User: What is the target, and where does the binder sit? These are the starting sequences.

Target: MEMDKEKVLNILRNSSNLPLDLIRRLLSDKDKDIKHEAWNYVISNVRDKDFLLELLSFHDTGTRYRAWNSVPEFVERGILTLEEVIKRKEHFLEMLKDSNKVVRALSWYVTLKPLLEMNVVSLGEVLSYSPFLCELINSEFHEVVEGVMQEFKITCKFI

Minibinder, 65 residues: MSKKKKEKLELVKEFLKSYDSEASDYVLSLFERPRYPPIVEKLDDKSLKKFVKALIDFLDNPVDN

This is the structural model for those sequences.
């Protein structure tokens, strides 16, 4: 039985100690508003290390993307260690080649540079994924691609 | 906060008003954090608008299909 959307949103907005199994389910809910508020709950209330590390490989792409974007904060606040994040870096590297071109573009343009600066990933590792960035050059993301190419001195070869 | 960052932040706020999405606060928070996306300062206004829209569209429908 589906929960009432307004009841779910109210619970997420007004509680601080909800069961993590509930939050895990809501982080992949089909309703975008519920999923968004579940993420707000995580940022505000969840300090469980194992749960946050699970989000770095989460099955829902939107939640996984939000989790990787939050890594600099989680490490700076001491919630996660750099070593724990590095052990899971392959999940971020997979986003650099994601089949969804929006996810791929955002990972290169938004998420990558802080992770390079923290040494979660190395430039050498990232450069091996450059063909996936280059595939986007003739898309609606062409200026994003050009910006990333200039930032990291990537050359795209085309036949 | 730098002058260029403040200018880009005001543009992002303006673009987000037009999309009327509950994801707007999250998108804004990406630009307000101490380590916001550094390449964003290099985008012209048209490209910044496309970028903000791509973020909103993705967060509203995280699987593109």
């Amino acid at each position: 039985m589906e929960m009432d959307k307004e009841k779910v949103l109210n619970i997420l907005r007004n509680s601080s100690n909800l069961p993590l199994d509930l939050i895990r389910r809501l982080l992949s809910d089909k309703d975008k508003d519920i999923k968004h508020e579940a993420w707000n709950y995580v940022i505000s209330n969840v300090r469980d290390k194992d749960f946050l590390l699970e989000l770095l490989s989460f099955h829902d792409t939107g939640t996984r993307y939000r989790a990787w974007n939050s890594v600099p904060e989680f490490v700076e606040r001491g919630i996660l260690t750099l070593e724990e994040v590095i052990k899971r870096k392959e999940h971020f590297l997979e986003m650099l080649k994601d089949s969804n071109k929006v996810v791929r573009a955002l990972s290169w343009y938004v998420t990558l540079k802080p992770l390079l600066e923290m040494n979660v990933v190395s430039l050498g590792e990232v450069l091996s994924y450059s063909p996936f960035l280059c595939e986007l050059i003739n898309s609606e993301f062409h200026e994003v691609v050009e910006g990333v190419m200039q930032e990291f001195k990537i050359t795209c070869k085309f036949i | 906060m730098s002058k260029k960052k403040k200018e880009k932040l005001e543009l992002v706020k303006e673009f987000l008003k037009s999309y009327d999405s509950e994801a707007s606060d999250y998108v804004l928070s990406l630009f307000e954090r101490p380590r916001y996306p550094p390449i964003v300062e290099k985008l012209d206004d048209k490209s910044l608008k496309k970028f903000v829209k791509a973020l909103i569209d993705f967060l509203d429908n995280p699987v593109d299909n």

Model: The target is a HEAT repeat domain-containing protein from Sulfolobaceae, possibly just one domain of it. The site is mostly helical. It runs from a polar patch around the target's Lys32, Asp33, His36 and Arg66, across hydrophobic Leu106, Tyr109 and Val110, to Phe141 and Glu143. All structures and outcomes here are computational predictions, and none comes from an assay.

Each step is compared with the reference, the best design so far, which at first is the starting binder.

User: The binder's Pro37, in a loop, rests on the target's Val110. What does P37V do?

Model: It ranks lower. Valine makes no steady target contact, although binder Tyr26 gains a hydrogen bond to target Asn69. Proline's ring restricts the backbone, so it may hold this loop in a useful shape.

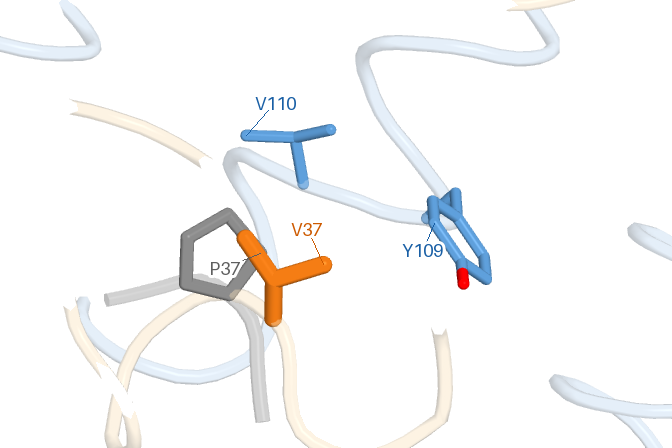
P37V near target Tyr109 and Val110, with the old side chain gray, the new one orange and target residues blue. The close-ups each come from a single predicted structure, whose polar contacts are dashed; a bond that most other predictions lack is treated as absent in the text.

User: In helix 3, the binder's Leu59 lies against the target's Arg66. How does L59D fare?

Model: Predicted affinity decreases, and the binder cannot be placed with confidence. Aspartate might seem a natural partner for arginine, but this position probably needs a nonpolar surface to lay against that long side chain.

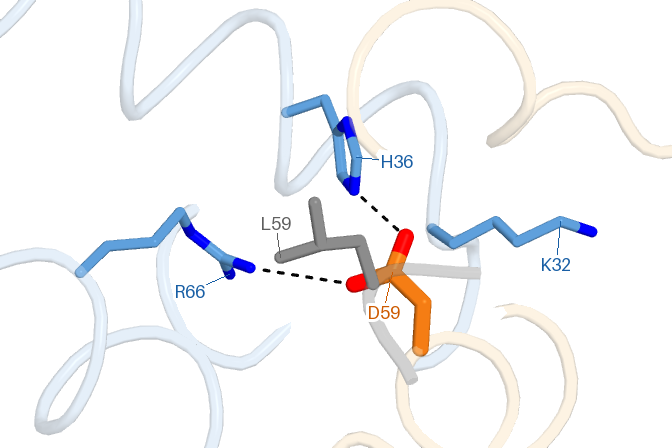
L59D with target Lys32, His36 and Arg66.

User: Its neighbor Asp60 touches the target's Lys32. What about D60Y?

Model: That is expected to hurt. No reliable pose emerges, so there are no new contacts to interpret. Losing a negative charge beside the lysine is one possible cause.

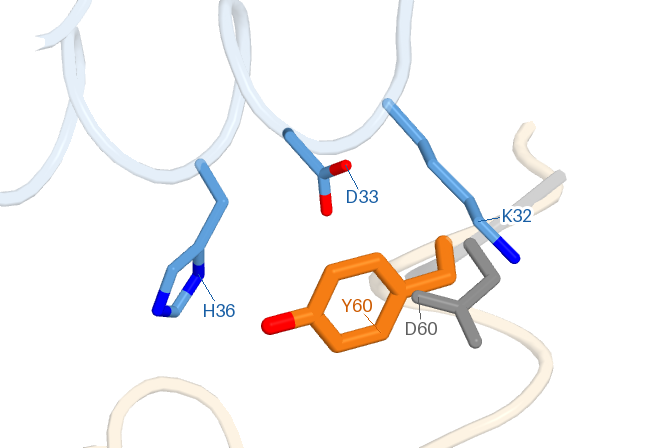
D60Y with target Lys32, Asp33 and His36.

User: Also in helix 3, binder Leu55 packs against target Leu106. And L55I?

Model: It ranks higher and becomes the reference. Isoleucine keeps the Leu106 contact. Elsewhere, binder Tyr26 and Arg33 gain side-chain hydrogen bonds with target Asn69, and binder Lys42 reaches target Gln150, while binder Arg35 loses its salt bridge to target Glu117. Branching closer to the backbone may seat the helix differently, but these mixed changes give no single explanation.

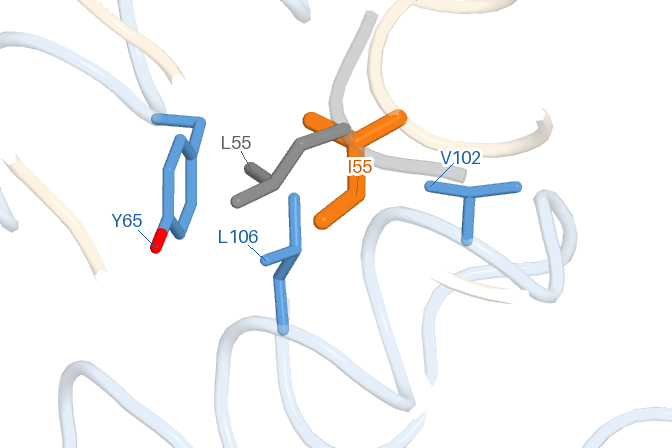
L55I with target Tyr65, Val102 and Leu106.

User: Tyr36, in the binder's loop, has no steady target contact. Does Y36P matter?

Model: The rank is about the same, so the reference stays. Proline finds no lasting partner either, and binder Lys42 slips off target Gln150. The tyrosine ring seems to contribute little at this stage.

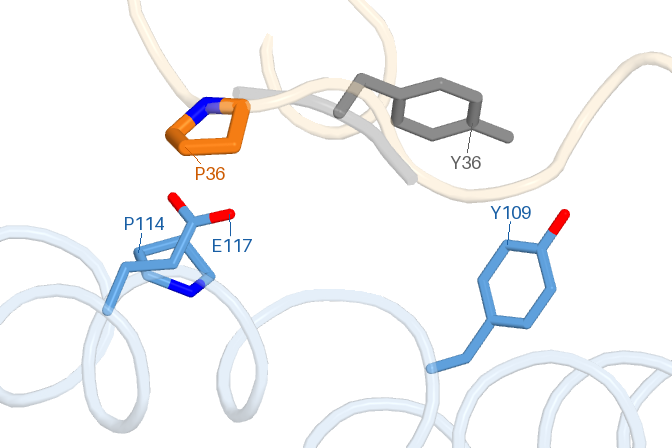
Y36P with target Tyr109, Pro114 and Glu117.

User: In helix 2, binder Leu30 leans on target Val110. What happens with L30A?

Model: Predicted affinity decreases. Alanine has no steady hold on the target, and binder Tyr36 meets Val110 instead. A methyl group is probably too short to replace leucine's hydrophobic contact.

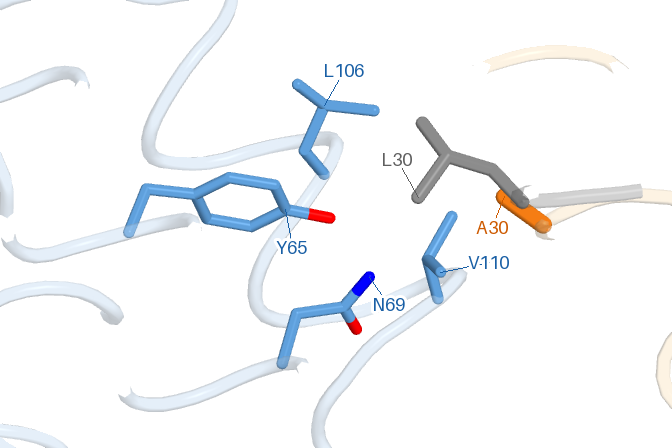
L30A with target Tyr65, Asn69, Leu106 and Val110.

User: Binder Ser47, in helix 3, touches target Glu143 and hydrogen bonds to it. How about S47E?

Model: This substitution ranks lower. The new glutamate makes no stable contact, and the interface rearranges, with binder Leu30 leaving target Val110. Replacing a small hydrogen bond donor with a longer, negative side chain likely creates repulsion with Glu143.

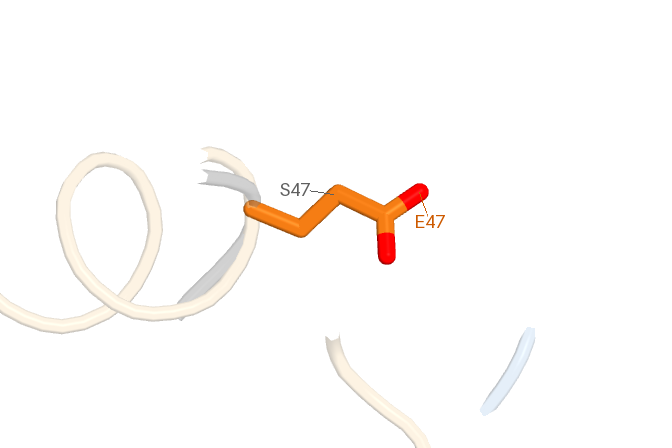
S47E with the old binder laid onto the new pose, where no target residue is close enough to be drawn.

User: Back at binder Asp60, which contacts target Lys32, what does D60M do?

Model: It is expected to hurt. Methionine lies against both Lys32 and His36 of the target, so touching more is not enough. As with tyrosine, the lost charge may matter, though the aspartate shows no salt bridge there.

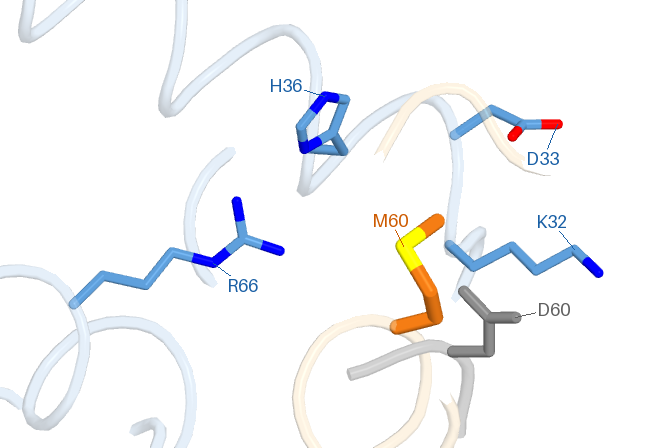
D60M with target Lys32, Asp33, His36 and Arg66.

User: Binder Glu22, in helix 2, forms a salt bridge with target Arg13 and touches Asp33 and His36, but sits near the like charges of Asp33 and Glu37. What about E22T?

Model: Predicted affinity is essentially unchanged, and Glu22 stays. Threonine keeps the packing and hydrogen bonds to target Asp33, and through its backbone to His36. That, with less repulsion, plausibly offsets the lost salt bridge.

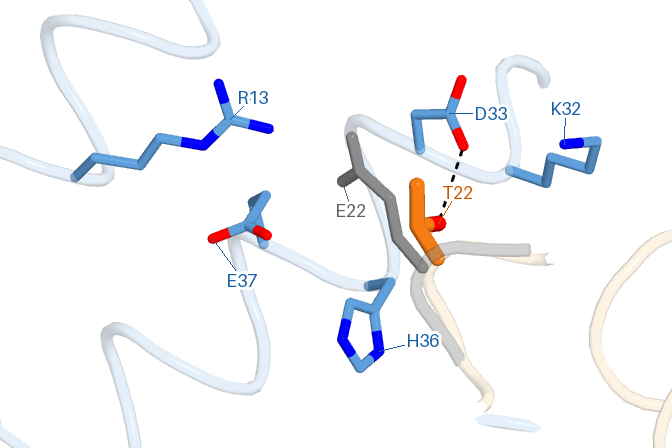
E22T with target Arg13, Lys32, Asp33, His36 and Glu37.

User: In the same helix, binder Tyr26 packs against target Trp39 and Arg66 and hydrogen bonds to Asn69. How does Y26E compare?

Model: It ranks lower. Glutamate stays against Arg66 and forms a salt bridge with it, but gives up Trp39 and Asn69. The charge pair apparently cannot replace a broad ring tipped with a hydroxyl.

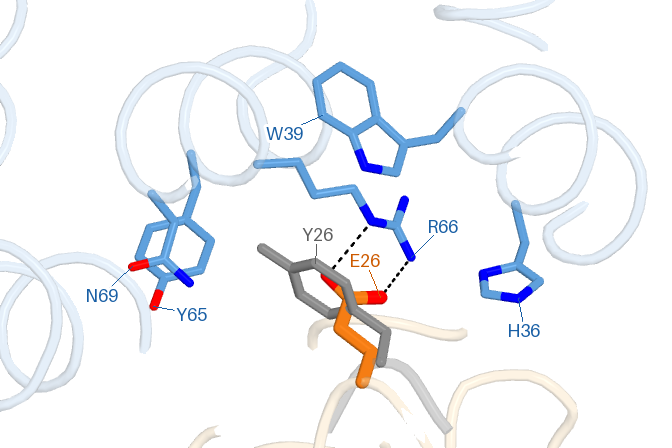
Y26E with target His36, Trp39, Tyr65, Arg66 and Asn69.

User: Returning to binder Leu30, on target Val110, what does L30N do?

Model: Predicted affinity decreases. Asparagine hydrogen bonds to target Asn69 but leaves Val110, and binder Arg33 gains a salt bridge to target Glu73. These polar gains seem worth less than leucine's hydrophobic fit.

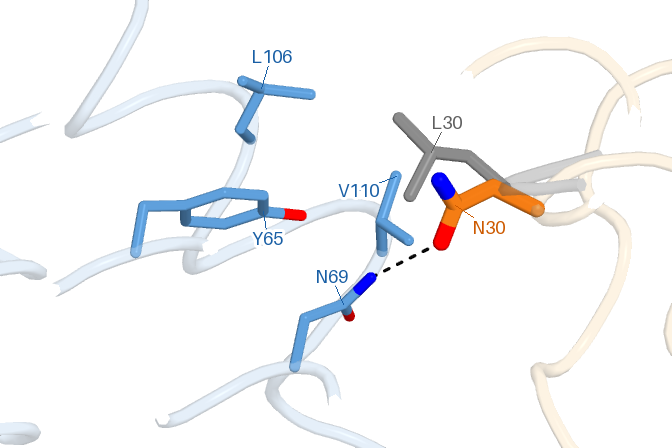
L30N with target Tyr65, Asn69, Leu106 and Val110.

User: In the reference, binder Leu59 only grazes target Arg66. What about L59F?

Model: It is expected to help, and the reference now carries both L55I and L59F. Phenylalanine packs against Arg66, although binder Tyr26 loses its hydrogen bond to target Asn69 and binder Arg35 its salt bridge to target Glu76. An aromatic face suits arginine's flat, charged end and its carbon chain, which could explain why the ring ranks above leucine and aspartate below.

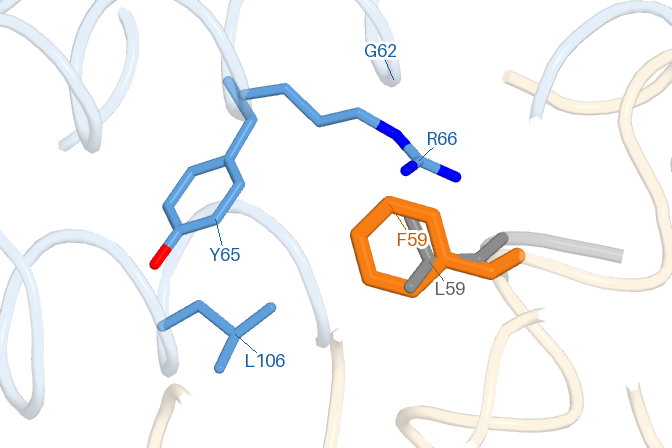
L59F with target Gly62, Tyr65, Arg66 and Leu106.

User: The binder's Pro37 now rests against the target's Lys113. How does P37L fare?

Model: It ranks lower. Like valine, leucine finds no steady contact. Since neither hydrophobic replacement holds on, proline's backbone constraint is the likelier asset.

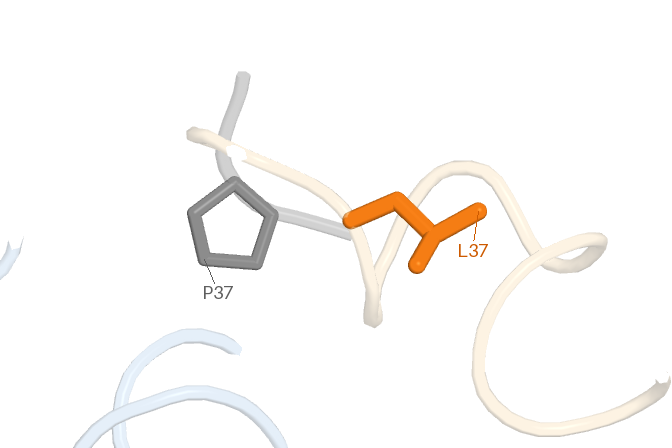
P37L with the old binder laid onto the new pose, where no target residue is near enough to be drawn.

User: Binder Phe51, in helix 3, nestles among target Ala105, Tyr109, Phe141 and Val144. What does F51I do?

Model: The rank barely moves, so Phe51 is kept. Isoleucine touches target Glu140 instead, and binder Ser47 loses target Glu143. Meanwhile binder Leu30 gains target Leu106, and binder Tyr26 regains its bond to target Asn69. These gains may compensate, but the contacts do not fully explain the tolerance.

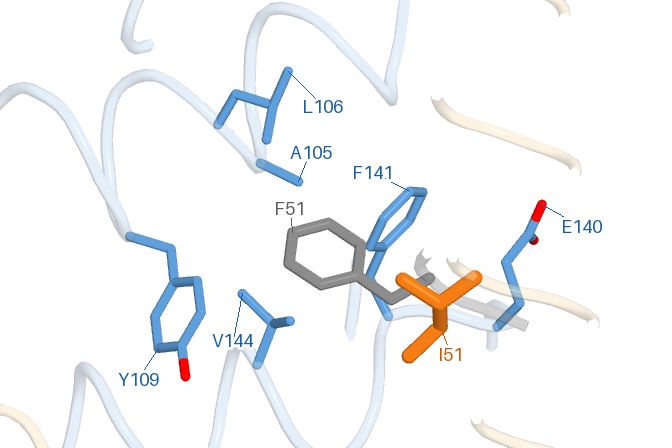
F51I with target Ala105, Leu106, Tyr109, Glu140, Phe141 and Val144.

User: Pro38, in the binder's loop, just brushes target Glu151. And P38R?

Model: Predicted affinity stays about level, and the substitution is not kept. Arginine forms no lasting contact despite the nearby acid, while binder Arg35 settles against target Pro114. This position is probably too peripheral to hold a charge pair.

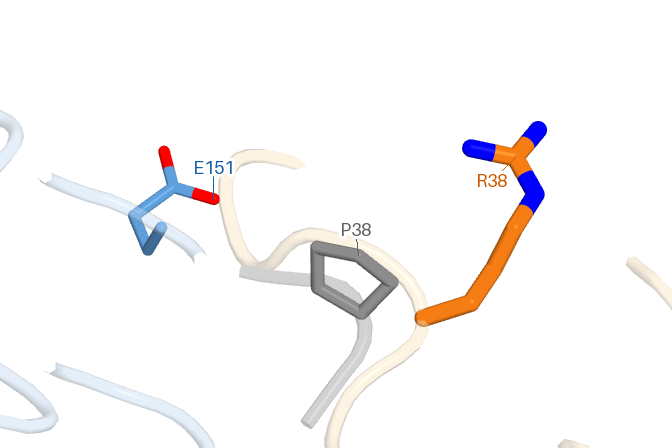
P38R with target Glu151.

User: Binder Leu30 still sits on target Val110. What happens with L30Y?

Model: It is expected to hurt, even though tyrosine contacts both Leu106 and Val110 of the target. The contacts alone do not explain this. Taken with alanine and asparagine, it suggests a preference for a medium-sized, nonpolar side chain.

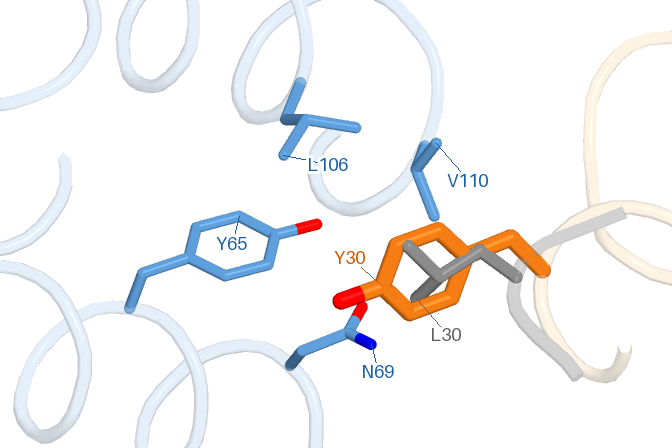
L30Y with target Tyr65, Asn69, Leu106 and Val110.

User: With binder Asp60 still against target Lys32, how does D60I do?

Model: It ranks lower. Isoleucine hardly reaches Lys32, and a restored salt bridge from binder Arg35 to target Glu76 does not make up the difference. Tyrosine, methionine and isoleucine all add bulk and remove the charge, so either change could be responsible.

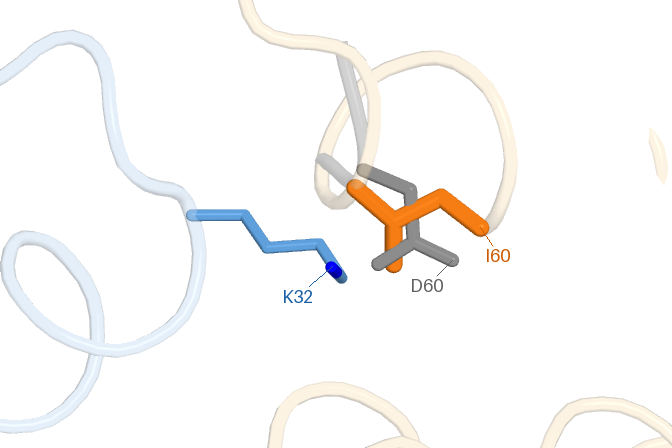
D60I with target Lys32.

User: In helix 2, binder Ala23 makes only glancing contact with target His36. What about A23N?

Model: Predicted affinity increases by a large margin, and this becomes the reference. Asparagine hydrogen bonds to the target's His36 and Arg66. Binder Glu22 also packs against His36, while binder Phe58 leaves target Thr61. An amide can both donate and accept hydrogen bonds, so it likely satisfies polar groups that alanine could not.

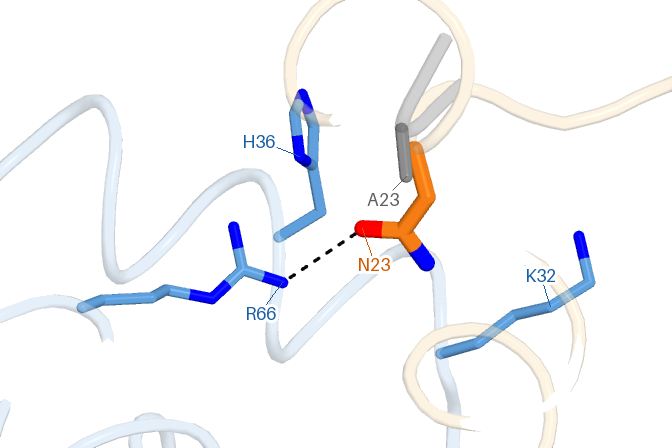
A23N with target Lys32, His36 and Arg66.

User: Which design is best overall?

Model: The one combining A23N, L55I and L59F. It ranks far higher than the start, and its interface is predicted with confidence.

Final binder: MSKKKKEKLELVKEFLKSYDSENSDYVLSLFERPRYPPIVEKLDDKSLKKFVKAIIDFFDNPVDN

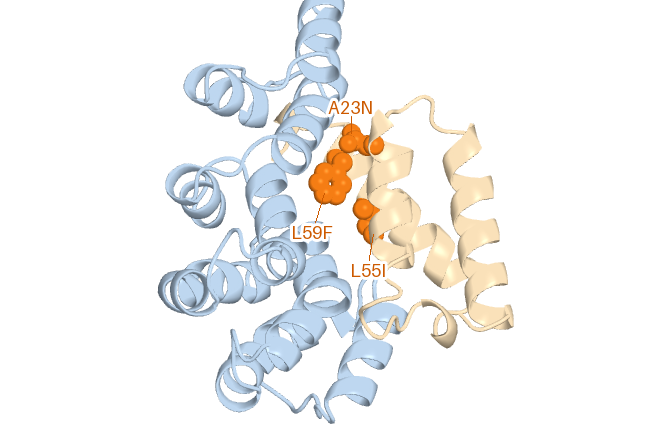
The whole final complex, with the target pale blue, the binder pale orange and side chains that differ from the start as orange spheres.

User: So what does this target want from a binder?

Model: The predictions favor a hydrophobic center with well-placed polar groups around it. Binder Leu30 covers target Val110, Ile55 meets Leu106, and Phe51 lies among Tyr109, Phe141 and Val144, though isoleucine is tolerated at 51. Binder Ile39, Leu43, Ala54 and Phe58 extend this surface, but no step tests them.

Around the target's His36 and Arg66, the predictions favor a hydrogen-bonding amide at binder position 23 and aromatic rings at 26 and 59. They also favor keeping binder Ser47 against target Glu143, Asp60 beside target Lys32, and Pro37 in the loop. Binder positions 22, 36 and 38 tolerate the substitutions tried.

They disfavor acids at binder positions 26, 47 and 59, even where the target's Arg66 offers an opposite charge. They also argue against bulky neutral residues at 60, valine or leucine at 37, and a tiny, polar or bulky aromatic side chain at 30.